Q: What is the target, and where does the binder sit on it?

A: It is an Asp23/Gls24 family envelope stress response protein from Chloroflexota, possibly just one domain. The binder, a nanobody, sits on a mostly helical surface.

Q: Here is the target sequence: MSETNPLGNIFVSHRAIASIAHMAAIESYGVVGLAAKNLAEDLANKIVKDPSKGVEVEFKDDGIIVDLYIIVEYGTRIKMVTSSVAENVRYQIEKWLELPVKEVNVHVRGLRISDTD

And here is the starting nanobody: QVQLQESGGGLVQAGGSLTLSCAVSGLTLSKAAMGWFRQAPGKEREFVAAIVPLFELIYYTDSVKGRFTISRDNAKNTVFLQMNSLKPEDTAVYYCAAKDISKGPGLKEPEQYDYWGQGTQVTVSS

Here is the predicted structure of the unmutated complex.
């Protein structure tokens, strides 16, 4: 990633932001995991092992823009899930990194049917 | 149960160096936020440095920046504080503190940490 910020006490990398976003997302009810932005159809609903593959970051003068791609539990209220994830991701990034977040955009890339058997 | 054990304190001349260690059990560093705090006589416990390995975050208080380096060894589940260019005002009891990262952000206040070591004395003579 070309955007490492060494200013002050912080190295901020795409991997650091992705790790925080991942933690914040999976804490939300209804989130199964992260997915890649551009999945082939035969890989739909595939959860990425490396969170940095499911999170995009753009550094702007006045903050960062975060896009994350999630897989959601079927039968949940998707708008509630995405709003909750966006709020928690913003909160966690701003508090852990002390960086202003301009936008958090949450994209649903797949649904997973969870079954108890 | 989480336990923290500091070591490496002692007496050192001004301008000298010491390395403190904090051995952690019951909480892996990949799930931890770790902090070093210090308390001089008659003062409140103050933030020195923190590391959150999973997020690749390191913070220092201004008075130690450039002189102190926090680091970790995941295999030994141990955090270190390398203290160089020591000054008499660095004299204090140094405490290691920890929390699980799932407990939320916040690194610079003692109340934000759930687990504490007993402390190790660092004395810097002039």
């Amino acid at each position: 990633m070309s955007e490492t910020n060494p200013l002050g006490n912080i190295f901020v990398s795409h991997r650091a932001i992705a790790s925080i976003a991942h933690m914040a997302a999976i804490e939300s009810y209804g989130v199964v995991g992260l997915a890649a932005k551009n999945l082939a159809e035969d890989l739909a609903n595939k959860i990425v092992k490396d969170p940095s593959k499911g999170v995009e970051v753009e550094f702007k003068d006045d903050g960062i823009i975060v896009d994350l791609y999630i897989i959601v539990e079927y039968g949940t209220r998707i708008k509630m899930v995405t709003s909750s994830v966006a709020e928690n991701v913003r909160y966690q990034i701003e508090k852990w990194l002390e960086l202003p977040v301009k936008e958090v955009n949450v994209h649903v890339r797949g649904l997973r049917i969870s079954d108890t058997d | 149960q989480v336990q923290l054990q500091e070591s490496g304190g002692g007496l050192v001349q001004a301008g000298g160096s010491l390395t403190l260690s904090c051995a952690v059990s019951g909480l892996t560093l990949s799930k931890a936020a770790m902090g070093w705090f210090r308390q001089a006589p008659g003062k409140e416990r103050e933030f020195v440095a923190a590391i959150v390995p999973l997020f690749e975050l390191i913070y220092y208080t201004d008075s130690v920046k450039g002189r102190f380096t926090i680091s970790r060894d995941n295999a030994k589940n141990t955090v270190f504080l390398q203290m160089n260019s020591l000054k008499p005002e660095d004299t204090a009891v140094y405490y290691c503190a920890a929390k699980d990262i799932s407990k939320g952000p916040g690194l610079k206040e003692p109340e934000q940490y759930d687990y504490w070591g007993q402390g190790t004395q660092v004395t810097v003579s002039s």

Which residues make up the site?

A: The target offers R15, A16, S19, I20, M23, E27, Y91, Q92, K95, W96 and L97 in helices, and E98 in a loop. Numbering is sequential along each chain, not by an antibody scheme. All structures and outcomes here are model predictions, untested by experiment.

Q: What about L107W with K108R? In the binder's CDR3, L107 lies against target W96, and K108 forms a salt bridge with target E98.

A: The pair is expected to help, and this variant becomes the parent sequence. W107 and R108 keep those contacts, while binder P105 gains target Q92 and binder L57 loses W96. The broader ring may cover W96 better, and arginine can grip a carboxylate with two hydrogen bonds, but neither change can be credited alone.

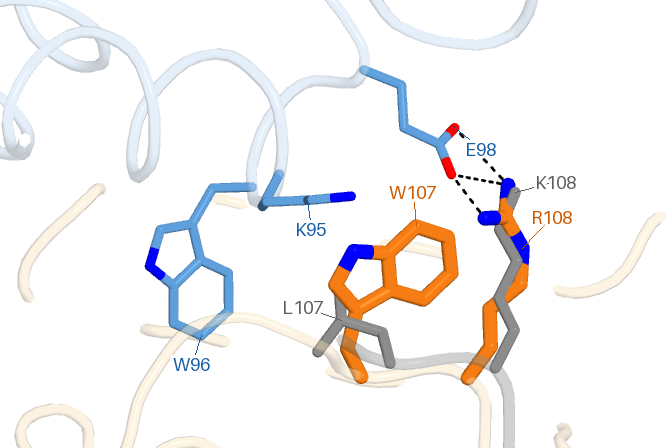
L107W and K108R near target K95, W96 and E98, with old side chains gray, new ones orange and target residues blue. Each close-up shows one of several predicted models, with close polar atoms joined by dashes; the description keeps to bonds found in a majority of the models.

Q: What does R108H do to the binder, given that R108 pairs with target E98?

A: It is predicted to destabilize the complex severely and is dropped. No reliable binding arrangement emerges. Histidine is shorter and mostly uncharged, so it probably cannot sustain the salt bridge.

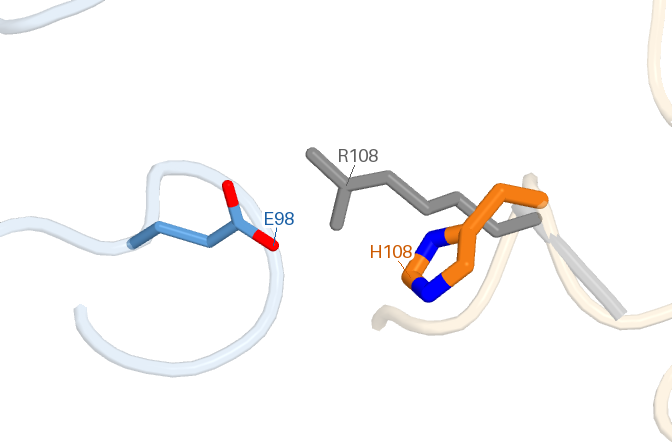
R108H laid onto the parent's pose, with target E98.

Q: And Y59I with G106L? Binder Y59, in CDR2, hydrogen-bonds to the backbone of target W96, which binder G106 only grazes.

A: These are expected to hurt badly, so the parent sequence stays. The nanobody's placement becomes uncertain. Isoleucine lacks tyrosine's ring and hydroxyl, and leucine may crowd CDR3; either could be responsible.

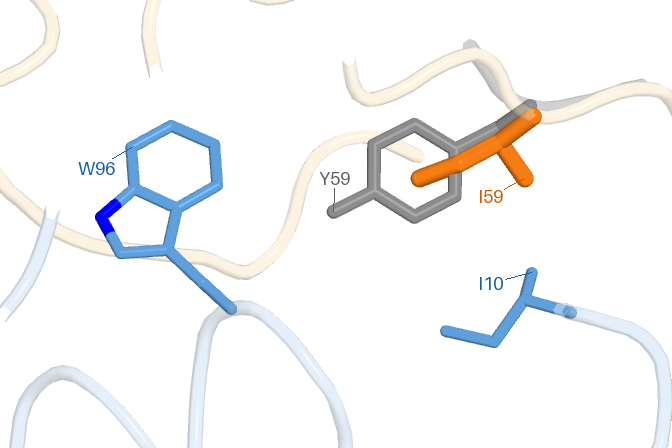
Y59I laid onto the parent's pose, with target I10 and W96.

Q: How about I101Y with W107F? In CDR3, I101 rests on target M23 and W96, and W107 on W96.

A: Strong destabilization is predicted, and neither is kept. There is no dependable structure to inspect. Tyrosine may be too bulky at 101, or phenylalanine may cover less of W96.

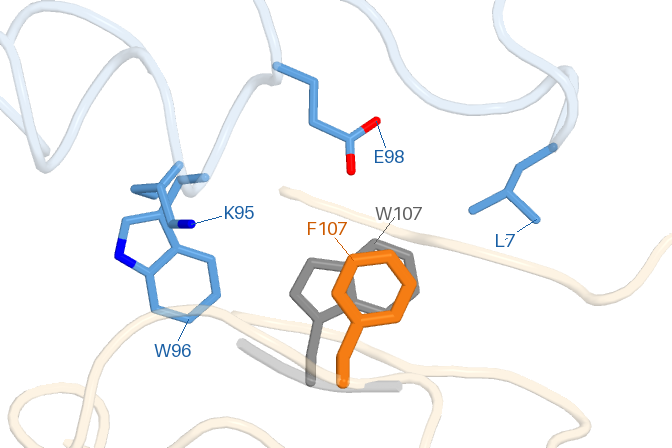
W107F with target L7, K95, W96 and E98.

Q: What of F55M with G106S? The binder's F55, in CDR2, contacts target S19, I20, M23 and W96, while G106 brushes W96.

A: This variant is expected to hurt a great deal and is set aside. Its position on the target is unresolved. Flexible methionine may fill that largely hydrophobic patch less well than a ring, or the loop may need glycine's backbone freedom.

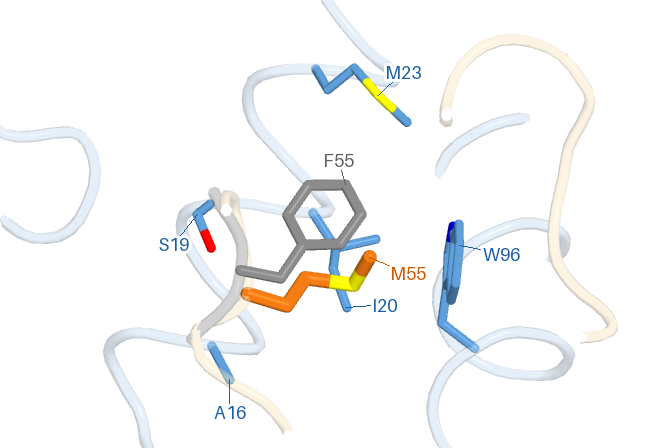
F55M laid onto the parent's pose, with target A16, S19, I20, M23 and W96.

Q: What happens with P105G and W107L? In CDR3, P105 nestles against target Y91, Q92, K95 and W96, and W107 also meets W96.

A: They are predicted to destabilize the complex, leaving the parent sequence in place. The binder shifts, G105 makes a backbone hydrogen bond to Q92, and L107 still touches W96. That bond apparently cannot offset the smaller side chains and a possibly looser loop.

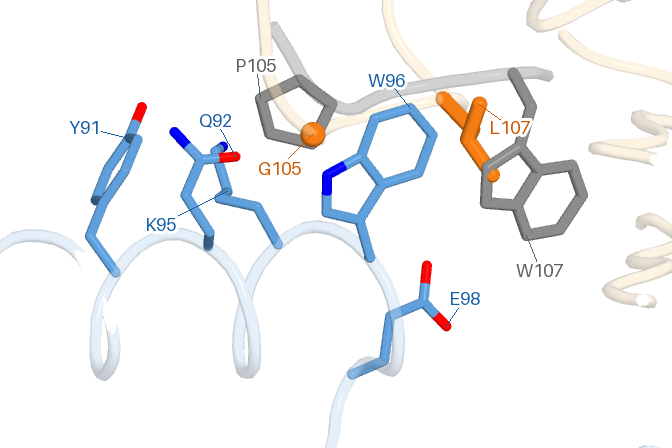
P105G and W107L with target Y91, Q92, K95, W96 and E98.

Q: And G104R with P105V? Binder G104 has little contact with target W96, whereas P105 lies against Y91, Q92, K95 and W96.

A: The combination is expected to hurt heavily and is discarded. No trustworthy complex results. Valine is hydrophobic but lacks proline's ring, which may set the loop's shape; this variant cannot separate that from arginine's effect.

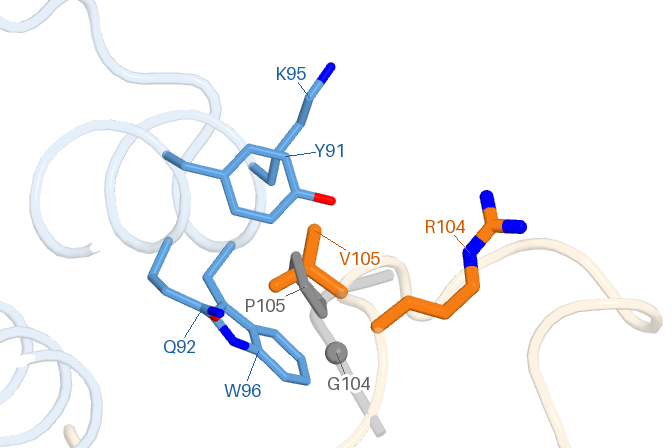
G104R and P105V laid onto the parent's pose, with target Y91, Q92, K95 and W96.

Q: What about Y59H alone, at the binder tyrosine that hydrogen-bonds to target W96's backbone?

A: It is predicted to make little difference and is not adopted. H59 hardly reaches W96, but binder L57 regains W96 and W107 picks up target E98. The hydrogen bond seems dispensable here, perhaps because those contacts compensate.

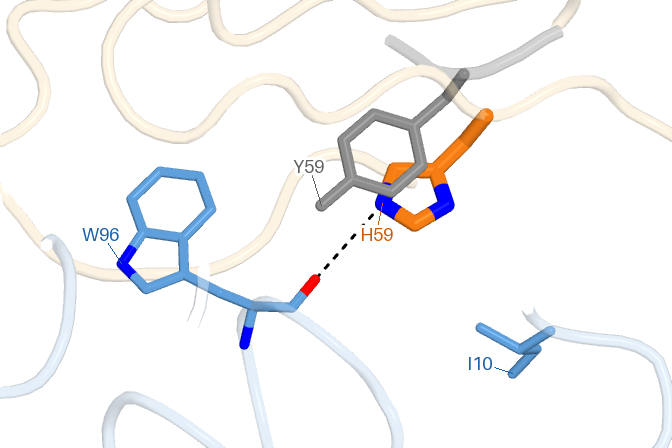
Y59H with target I10 and W96.

Q: How do F55K and L57F fare? In CDR2, F55 covers target S19, I20, M23 and W96, and L57 leans on L97.

A: Together they are expected to hurt severely, so the parent sequence stands. The binder has no well-defined position. Burying lysine's charge against I20 and M23 is probably costly, though the larger F57 could also interfere.

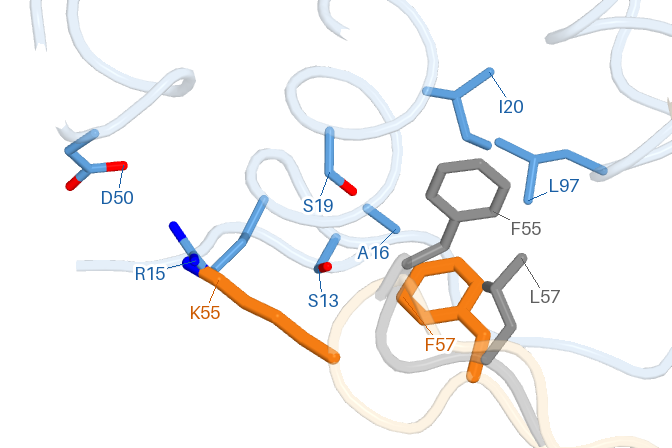
F55K and L57F laid onto the parent's pose, with target R15, A16, S19, I20 and L97.

Q: And Y59P with P105E? Binder Y59 bonds to target W96's backbone, and P105 sits against Y91, Q92, K95 and W96.

A: The prediction is a greatly destabilized complex, and both are left out. No clear binding geometry appears. Proline could distort the strand at 59, while glutamate puts a flexible, charged side chain where a compact ring sat.

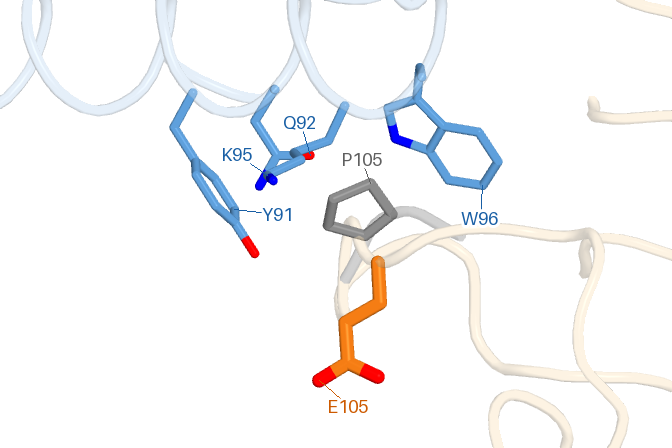
P105E laid onto the parent's pose, with target Y91, Q92, K95 and W96.

Q: What does E56Y do? The binder's E56, in CDR2, lies along target R15 and forms a salt bridge with it.

A: It is predicted to stabilize the complex and joins the parent sequence. Y56 rests on R15 without the salt bridge, and binder L54 gains a backbone hydrogen bond to target S19. An aromatic ring can stack against arginine, which, with the new bond, may outweigh the lost charge pairing.

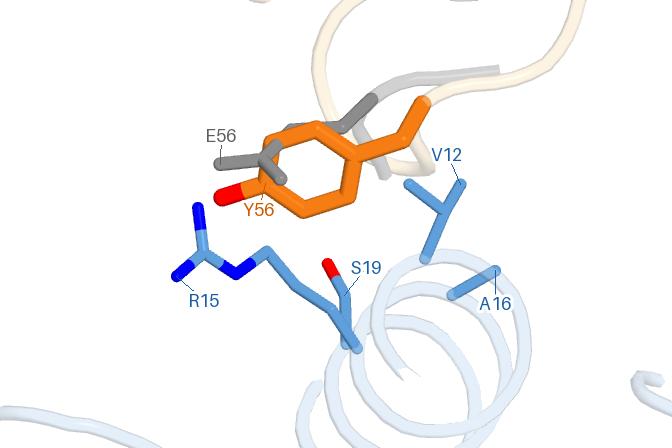
E56Y with target V12, R15, A16 and S19.

Q: What about P105L, at the binder proline touching target Y91, Q92, K95 and W96?

A: On its own it is expected to hurt greatly, and proline stays. The complex cannot be modelled with confidence. Hydrophobicity seems insufficient here: proline's compact shape or backbone constraint probably matters, consistent with the glycine, valine and glutamate variants.

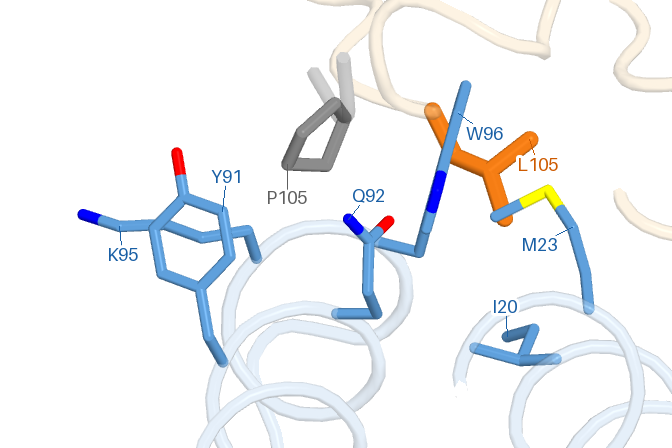
P105L laid onto the parent's pose, with target M23, Y91, Q92, K95 and W96.

Q: And K99H with G104R? In CDR3, K99 lies against target W96, while G104 only skims it.

A: These are expected to help, and both enter the parent sequence. H99 and R104 each make only marginal contact with W96, so the contacts do not explain the gain. Since R104 is tolerated here, P105V is the likelier culprit in their earlier pairing.

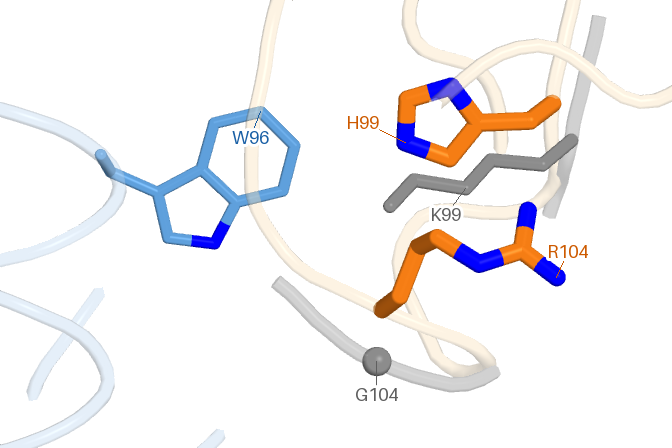
K99H and G104R with target W96.

Q: What does I101Y do by itself, at the binder residue resting on target M23 and W96?

A: It is predicted to destabilize the complex sharply and is not kept. No credible placement remains. The space beside M23 and W96 may be too tight for tyrosine, which could also account for the result with W107F.

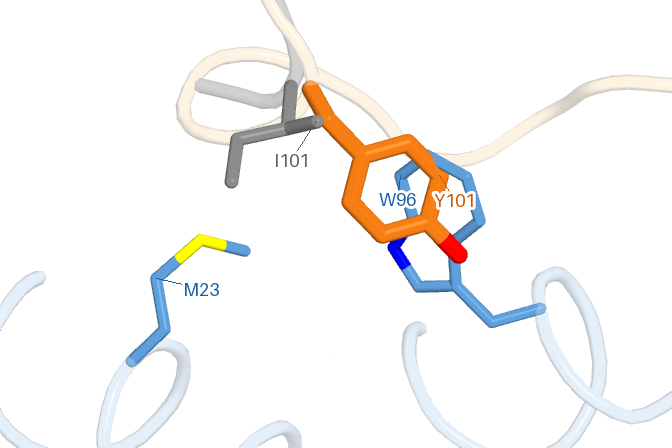
I101Y laid onto the parent's pose, with target M23 and W96.

Q: How about V52D with G106Y? The binder's V52, in CDR2, contacts target W96, and G106 lightly touches K95 and W96.

A: Expect these to hurt considerably; the parent sequence is unchanged. The predicted arrangement is unreliable. Aspartate may bury a charge against W96, or tyrosine may crowd the loop. Every variant replacing G106 fares badly, but each carries another change too.

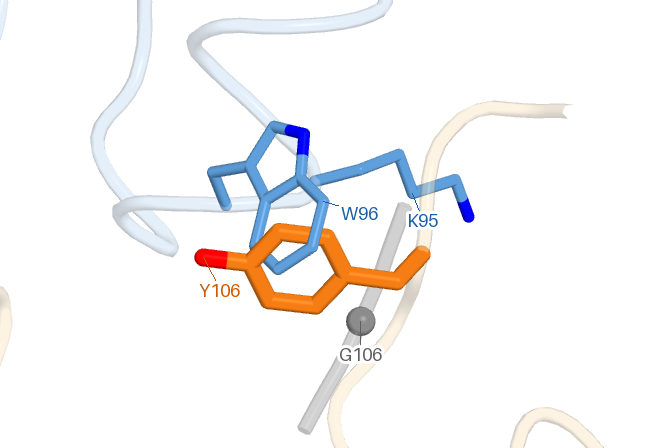
G106Y laid onto the parent's pose, with target K95 and W96.

Q: Which design comes out best overall?

A: The one carrying E56Y, K99H, G104R, L107W and K108R. It is predicted to form a much more stable complex than the starting nanobody, with a confidently modelled interface.

Its sequence is: QVQLQESGGGLVQAGGSLTLSCAVSGLTLSKAAMGWFRQAPGKEREFVAAIVPLFYLIYYTDSVKGRFTISRDNAKNTVFLQMNSLKPEDTAVYYCAAHDISKRPGWREPEQYDYWGQGTQVTVSS

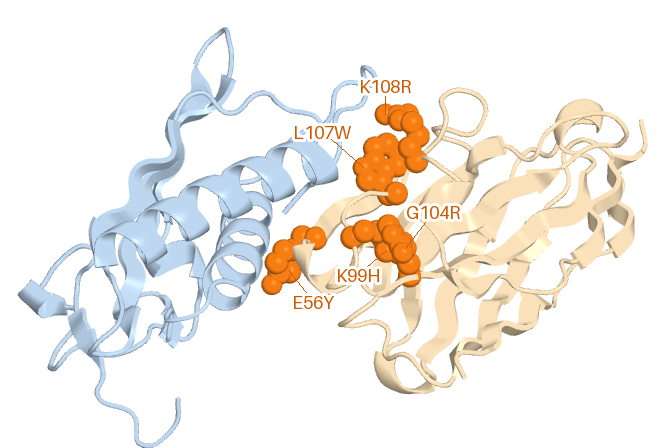
The whole final complex, with the target pale blue, the binder pale orange and side chains that differ from the start as orange spheres.

Q: What does this target want from a binder?

A: The predictions favor a close, mostly hydrophobic enclosure of target W96, formed by binder A33, V52, F55, L57, I101, P105 and W107, with Y59 and W107 hydrogen-bonding to its backbone. Proline at 105, also against target Y91 and K95, and isoleucine at 101, against M23, have support from single changes. Phenylalanine at 55, spanning S19, I20 and M23, and tryptophan at 107 look favorable, though only paired changes test them.

Around that core, they favor tyrosine at binder position 56, against target R15 and S19, and a long, positive side chain at 108 for target E98. Position 59 tolerates histidine, and H99 with R104 is favored as a pair.

The predictions argue against replacing P105, putting tyrosine at 101 or histidine at 108. Less certainly, they also disfavor charges at 52 or 55 and anything larger than glycine at 106.